# Substitutions in a minibinder against a Chloroflexota cyclase/dehydrase

Target, a cyclase/dehydrase from Chloroflexota: MEFTHAFVVDAPLAAVAAFHRDTSALRQLTPPPIVARLHQFEPLGEGSEARFTLWFGPLPVRWHAVHSDVSPAGFTDTQLHGPLKSWRHQHRFIPLNARQTRVEDHITYEHDGGPRGLLSRMLFNRLGLLYLFTARKILTRRHVARLMAAEQRNWPV

Starting minibinder: DEDGITVTFTIDENGNLVVSQSLNEDSEPFARAIYIYDPEKDILVQIMLDEDGEPIMITIIDLEDGEPTGLYIIDEEDIEEFLANQ

Structure prediction before any mutation:
Amino acid sequence: MEFTHAFVVDAPLAAVAAFHRDTSALRQLTPPPIVARLHQFEPLGEGSEARFTLWFGPLPVRWHAVHSDVSPAGFTDTQLHGPLKSWRHQHRFIPLNARQTRVEDHITYEHDGGPRGLLSRMLFNRLGLLYLFTARKILTRRHVARLMAAEQRNWPV
Amino acid sequence: DEDGITVTFTIDENGNLVVSQSLNEDSEPFARAIYIYDPEKDILVQIMLDEDGEPIMITIIDLEDGEPTGLYIIDEEDIEEFLANQ
Repeated sequence: MEFTHAFVVDAPLAAVAAFHRDTSALRQLTPPPIVARLHQFEPLGEGSEARFTLWFGPLPVRWHAVHSDVSPAGFTDTQLHGPLKSWRHQHRFIPLNARQTRVEDHITYEHDGGPRGLLSRMLFNRLGLLYLFTARKILTRRHVARLMAAEQRNWPV
Repeated sequence: DEDGITVTFTIDENGNLVVSQSLNEDSEPFARAIYIYDPEKDILVQIMLDEDGEPIMITIIDLEDGEPTGLYIIDEEDIEEFLANQ
């Protein structure tokens, strides 16, 4: 199964990439009512790992991910252990000009059979992903704008 | 909590979620939403708010036996027009 999403941020590539490298980004980009609890986050780098729990109300969903293809222009996060049979999420940051960056998300995923697959289909379906990534668009734009305002004289183009 | 983040949920007398709020370590809100359930149409309306309490996204969720069957999102740019027509 595939899901794609794209949007433009009024910010240079460096600001967009810096925001996504911050470990708090997952927490800040997780929209209500979902709460992200971070357990172990290595600095973003080739082969770096992250362990966290997504709380869908009272329902905990544990996730263990590894990063690959890490560069200033993106990274890939792959589920090593979690709610789905497979999950691969490619992040791409494409500079449109000195002041604007296109953020692209490409997800390939599969659900397990049985009760685990039923749960993952309820939580990680096309409607849920549309909600999640539309919210991430708005939150990304707002948080990156806040980051730039706080450090405006320190952000080279 | 260990990250300095506080999460609160407000429930009405019928057990329905009506507000969710996440606060950073400075007690500033960064993830806040209002929930309005219409039992006649079986629709849940979620309104995400910014730190000043202004709407930034509205999600209309069609339900069937508590399961989402449809979703319509009003983006930040369209909120003022949408609210004027309610």

All structures and changes in binding described here are computer predictions, not laboratory measurements.

## D1E

The D1E candidate is a poorer predicted binder than its parent, the starting design. Asp1, in the binder's N-terminal loop, lies against target Arg37 and forms a salt bridge with it. Glutamate keeps the charge but only grazes that arginine, suggesting that its extra methylene misplaces the carboxylate.

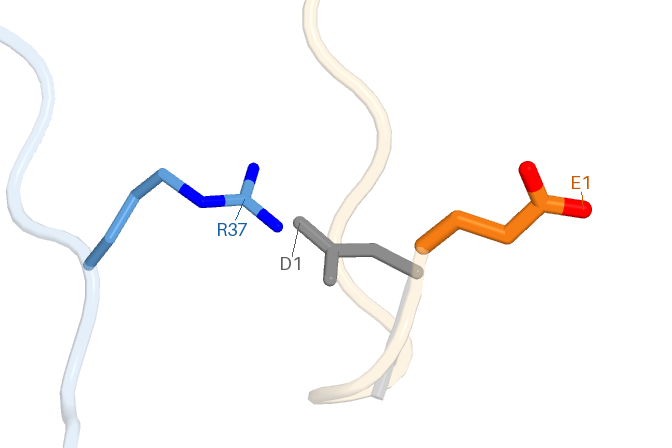
D1E beside target Arg37, with the old side chain gray, the new one orange and target residues blue. Throughout, dashed lines are the polar contacts of just the one model drawn; the text goes by what most predictions agree on, which may be fewer bonds.

## D75K

D75K leaves predicted binding about level with the parent's. The binder's loop residue Asp75 pairs with target Lys137, whereas lysine finds no lasting partner. Since even a charge reversal is tolerated, this salt bridge probably contributes little. The parent stays.

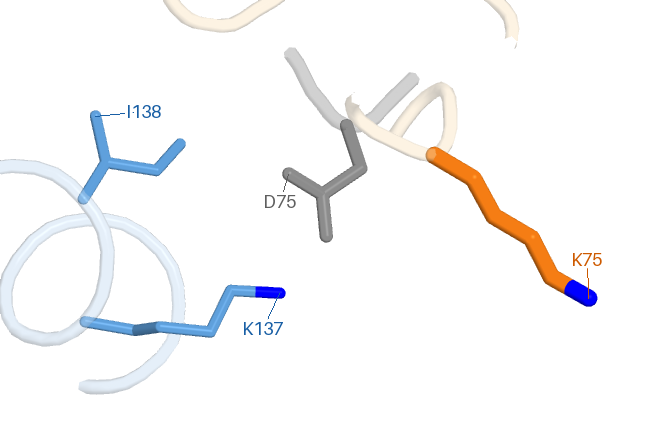
D75K with target Lys137 and Ile138.

## E2L

With E2L, the candidate is neither a better nor a poorer predicted binder, and the parent is retained. In the binder's N-terminal loop, neither Glu2 nor leucine holds a steady contact with the target. Neighboring Asp3 comes to rest against target Arg37, without evident benefit.

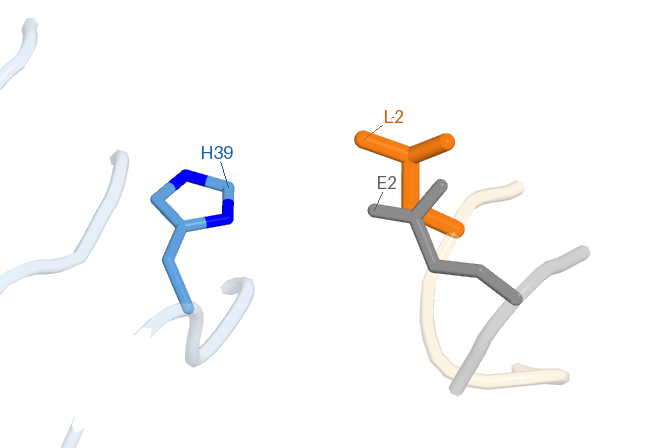
E2L near target His39, with the old binder superimposed on the new pose.

## A33V

A33V yields a poorer predicted binder. Alanine and valine at this position in the binder's third strand both sit against target Pro32, but the surroundings change. Binder Gln46 loses its hydrogen bond to the Pro32 backbone and its packing on target Tyr131, and binder Met48 leaves Pro32. New contacts from binder Ile5 and Phe9 do not compensate. The branched side chain seems too bulky for a snug fit around the proline.

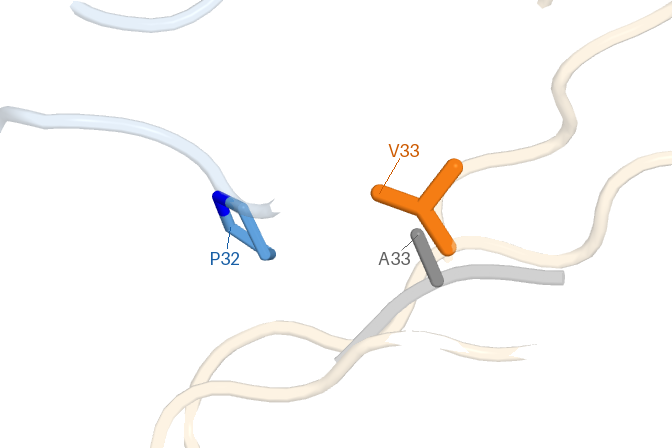
A33V against target Pro32.

## G70A

Predicted binding is essentially unchanged by G70A, which is not kept. Gly70, in the binder's sixth strand, only brushes target Leu127, and alanine does the same. The added methyl group appears to fit without making a useful contact.

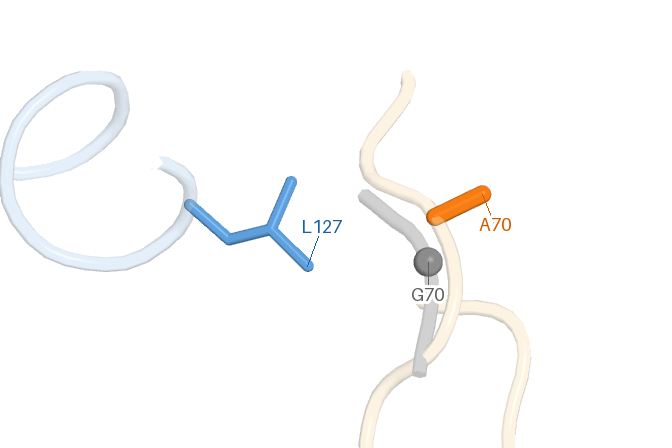
G70A near target Leu127.

## D3K

The candidate carrying D3K is a poorer predicted binder. Asp3, in the binder's N-terminal loop, forms a salt bridge with target Arg27. Lysine gives this up and brings a positive charge close to target Arg37. Lost attraction and added repulsion plausibly outweigh a new contact between binder Ile5 and target Val35.

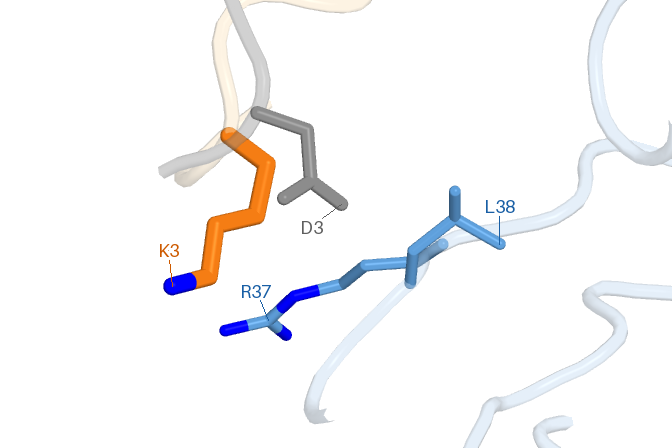
D3K with target Arg37 and Leu38, the old binder overlaid on the new pose.

## E2D

E2D makes a better predicted binder, and this candidate becomes the parent. Where binder Glu2 has no steady partner, the shorter aspartate lightly touches target His39. Elsewhere, binder Glu25 gains a salt bridge with target Arg27. Asp2's own contact is too faint to explain much, so the benefit may come indirectly, from how the loop settles.

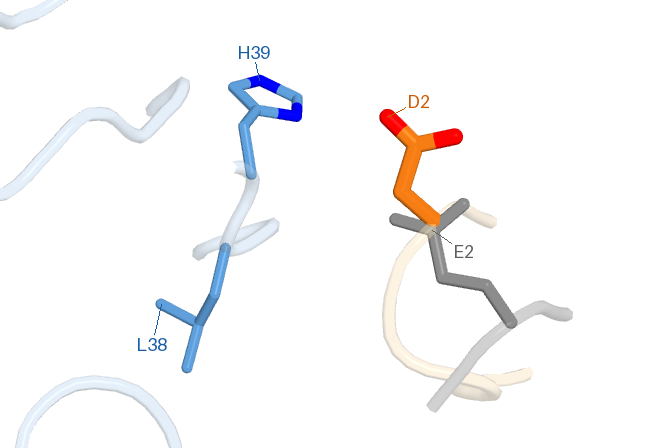
E2D beside target Leu38 and His39.

## T59I

T59I produces a far poorer predicted binder. Thr59, in the binder's fifth strand, rests against target Tyr131. With isoleucine, the complex has no reliably predicted arrangement, so new contacts cannot be read. Replacing a hydroxyl with a larger hydrocarbon group might crowd the tyrosine, but that is conjecture.

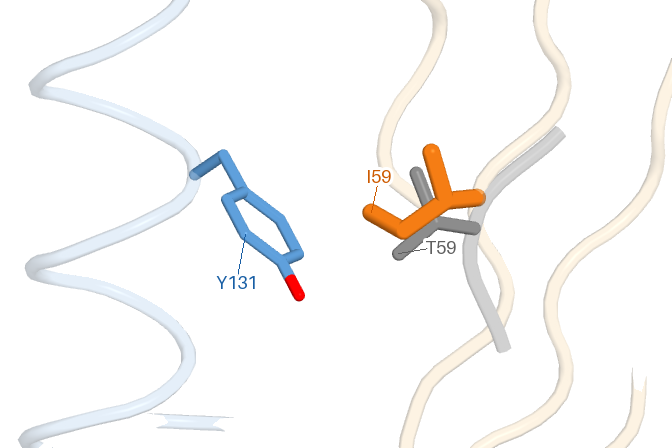
T59I with target Tyr131.

## E76D

The E76D candidate is a comparable predicted binder and does not replace the parent. Glu76, in the binder's helix, lies against target Ile138 and pairs with target Arg142. The shorter aspartate keeps only the packing. Binder Ile5 also loses a backbone hydrogen bond to target Arg37, and the new Glu25 salt bridge disappears. These polar contacts appear dispensable here.

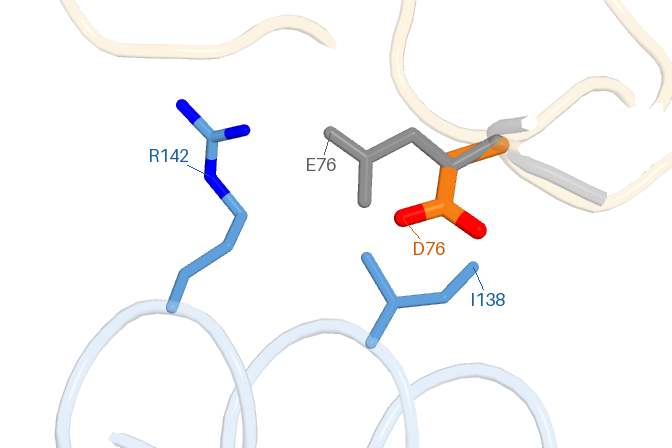
E76D with target Ile138 and Arg142.

## S22A

S22A gives a far better predicted binder, so the parent now carries both E2D and S22A. In the binder's second strand, serine and alanine alike just skim target Val35, while binder Phe9 gains packing against target Gly57. Removing a hydroxyl near a hydrophobic side chain may help the sheet seat itself, although the contacts alone do not account for so large a gain.

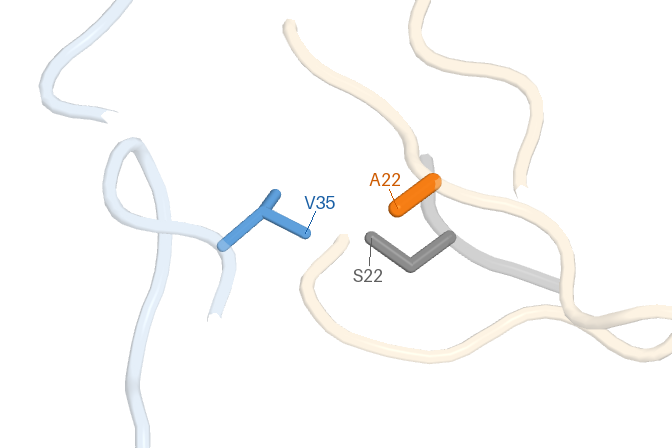
S22A near target Val35.

## I5R

A far poorer predicted binder results from I5R. Ile5, in the binder's N-terminal loop, nestles against target Arg27 and Arg37 and hydrogen-bonds to the latter through its backbone. Arginine holds none of these contacts, probably because it is repelled by like charges.

The losses spread: binder Asp3 no longer pairs with target Arg37, and binder Phe9 and Phe30 leave target Gly57 and Arg27, respectively. New contacts from binder Gln21 to target Pro32 and Ile34 do not make up the difference.

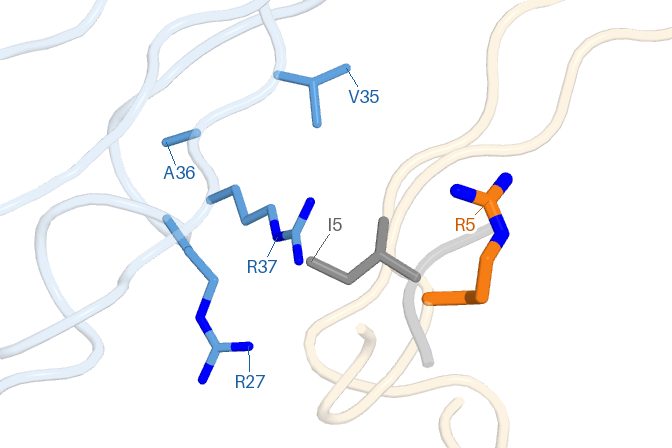
I5R with target Arg27, Val35, Ala36 and Arg37.

## Q46K

Q46K makes the candidate a poorer predicted binder. Gln46, in the binder's fourth strand, hydrogen-bonds to target Tyr131 and the backbone of target Pro32. Lysine preserves only glutamine's packing on the tyrosine. Binder Tyr35 gains contact with target Pro33, but binder Phe9 leaves target Gly57. Lysine apparently offers too little in place of the amide's interactions.

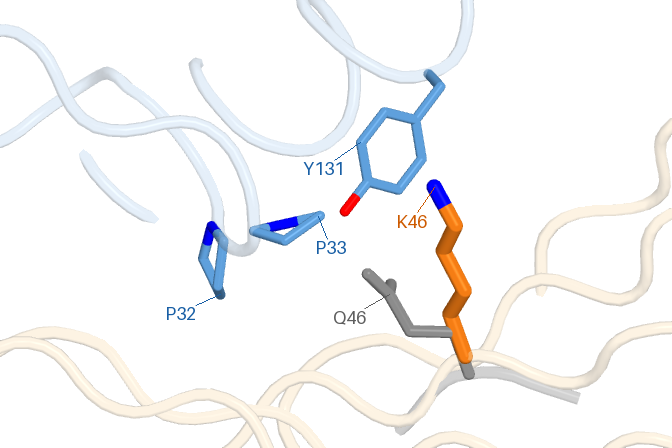
Q46K with target Pro32, Pro33 and Tyr131.

## L71N

Compared with the parent, L71N is a poorer predicted binder. Leu71, in the binder's sixth strand, meets target Leu127 in a hydrophobic contact. Asparagine still touches that residue and adds a hydrogen bond to its backbone, while binder Ile5 loses its bond to target Arg37. The new bond probably cannot repay the cost of stripping water from an amide at a nonpolar spot.

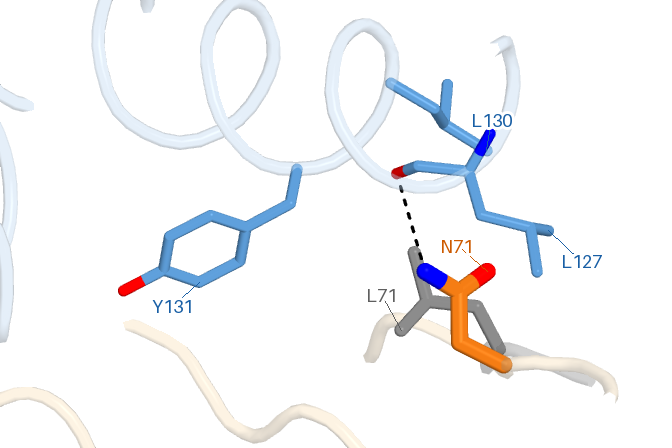
L71N with target Leu127, Leu130 and Tyr131.

## F30W

The F30W candidate is a far poorer predicted binder. Phe30, in the binder's third strand, lies against target Arg27. Tryptophan reaches target Gln28 and Leu139 as well, and binder Ile73 gains contact with target Tyr131. However, the binder's Ile5 backbone bond and its Phe9 packing are lost. The larger ring may gain local contact at the expense of the overall fit.

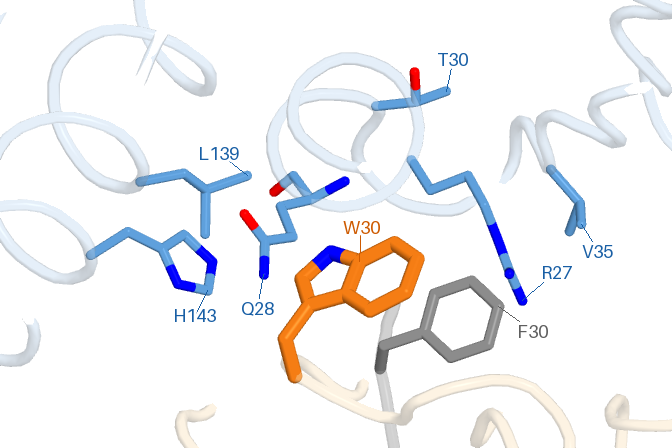
F30W among target Arg27, Gln28, Thr30, Val35, Leu139 and His143.

## Q46R

With Q46R, the candidate is about as good a predicted binder as the parent, which stays. Like lysine, arginine loses the hydrogen bonds of binder Gln46, so these cannot be essential. It does, however, pack against target Pro33 as well as Tyr131, and binder Phe9 keeps its contact. The broad, flat guanidinium group may compensate in a way that lysine's tip cannot.

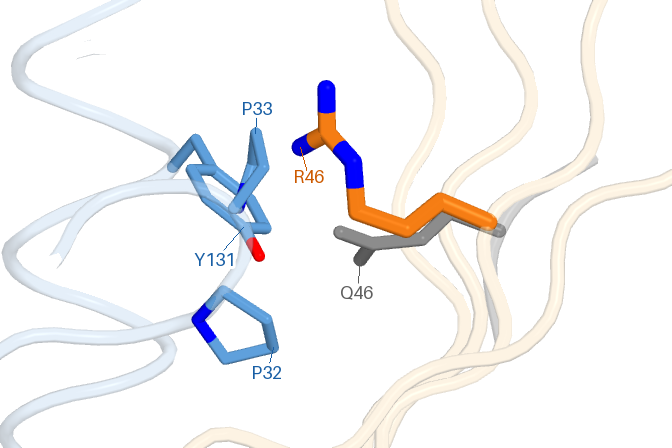
Q46R with target Pro32, Pro33 and Tyr131.

## E51R

E51R makes no appreciable difference to predicted binding and is not carried forward. The binder's loop residue Glu51 forms a salt bridge with target Arg146, whereas arginine makes no persistent contact. As at binder position 75, the pair seems to add little, perhaps because water competes well for both charges.

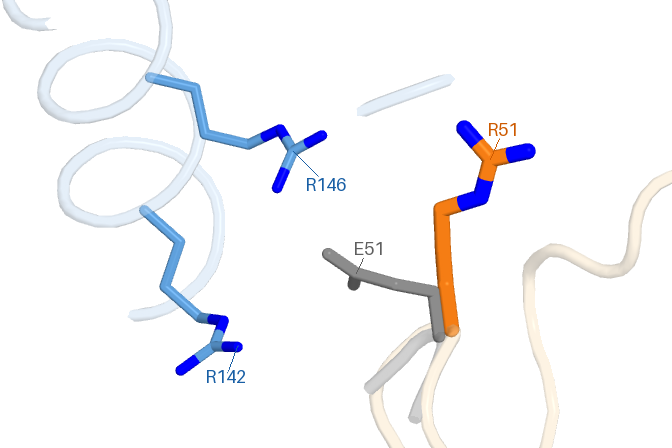
E51R near target Arg142 and Arg146.

## T69V

The T69V candidate is a similar predicted binder, leaving the parent in place. Threonine and valine have nearly the same shape, and in the binder's sixth strand each makes only glancing contact with target Leu127. Polarity seems to matter little at this edge.

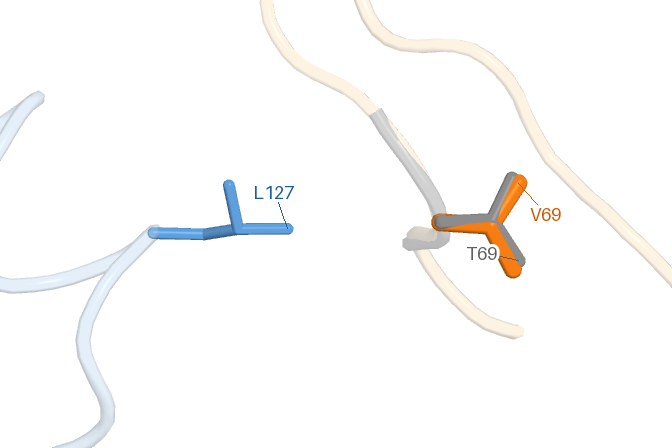
T69V near target Leu127.

## A22P

A22P leads to a far poorer predicted binder. Proline loses the light contact between binder Ala22 and target Val35, and the binder shifts. Its Ile73 gains packing on target Tyr131, but its Ile5 backbone bond and its Phe9 and Phe30 contacts disappear. Proline restricts the backbone and lacks an amide hydrogen, so it probably distorts the second strand.

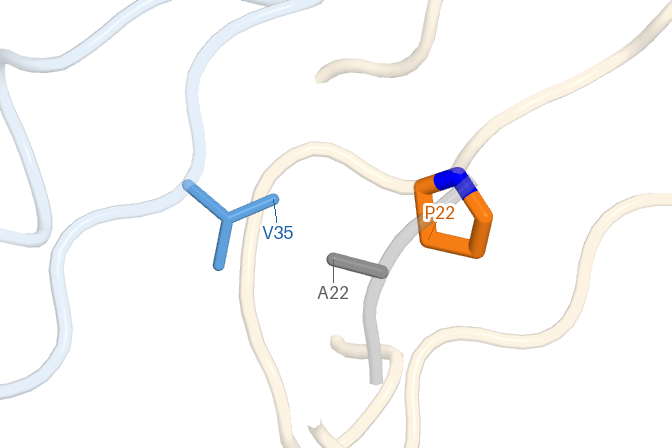
A22P near target Val35.

## The resulting design

The best design carries E2D and S22A. It is a far better predicted binder than the start, with a confidently modelled interface.

Final sequence: DDDGITVTFTIDENGNLVVSQALNEDSEPFARAIYIYDPEKDILVQIMLDEDGEPIMITIIDLEDGEPTGLYIIDEEDIEEFLANQ

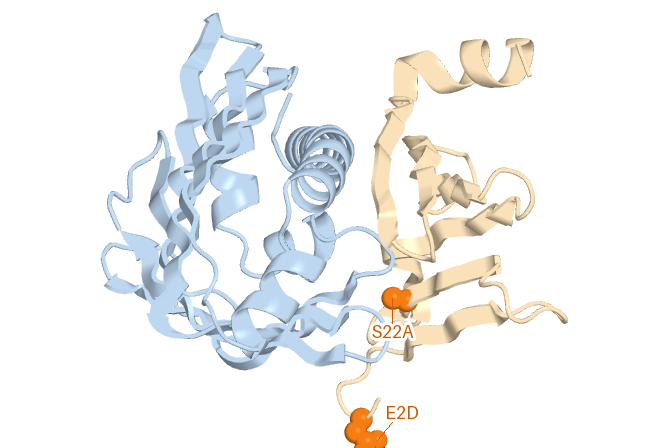
The final complex, with the target pale blue, the binder pale orange and the substituted side chains, Asp2 and Ala22, as orange spheres.

## What the target wants from a binder

The predictions favor a closely fitted, largely nonpolar sheet surface. Binder Met48, Ile56, Met57, Thr59, Leu71 and Ile73 cover the target's helical face from Leu127 to Arg142, while binder Ala31 and Ala33 meet target Pro32. Among the binder positions tested, the preferences are a small residue at 33, threonine over isoleucine at 59 and hydrophobic leucine at 71. Position 46 accepts glutamine or arginine more readily than lysine.

Around target Arg27, Val35 and Arg37, the predictions favor an acidic N-terminal loop, with aspartate at binder positions 1 to 3, alongside hydrophobic Ile5 and a ring at position 30 no larger than phenylalanine. Alanine suits binder position 22, and its benefit coincides with binder Phe9 packing on target Gly57. The salt bridges from binder positions 51, 75 and 76 each appear expendable, and binder positions 69 and 70 tolerate small changes.

The modelled outcomes argue against positive charge at binder positions 3 and 5, proline in the second strand, and extra bulk where the surfaces already meet closely.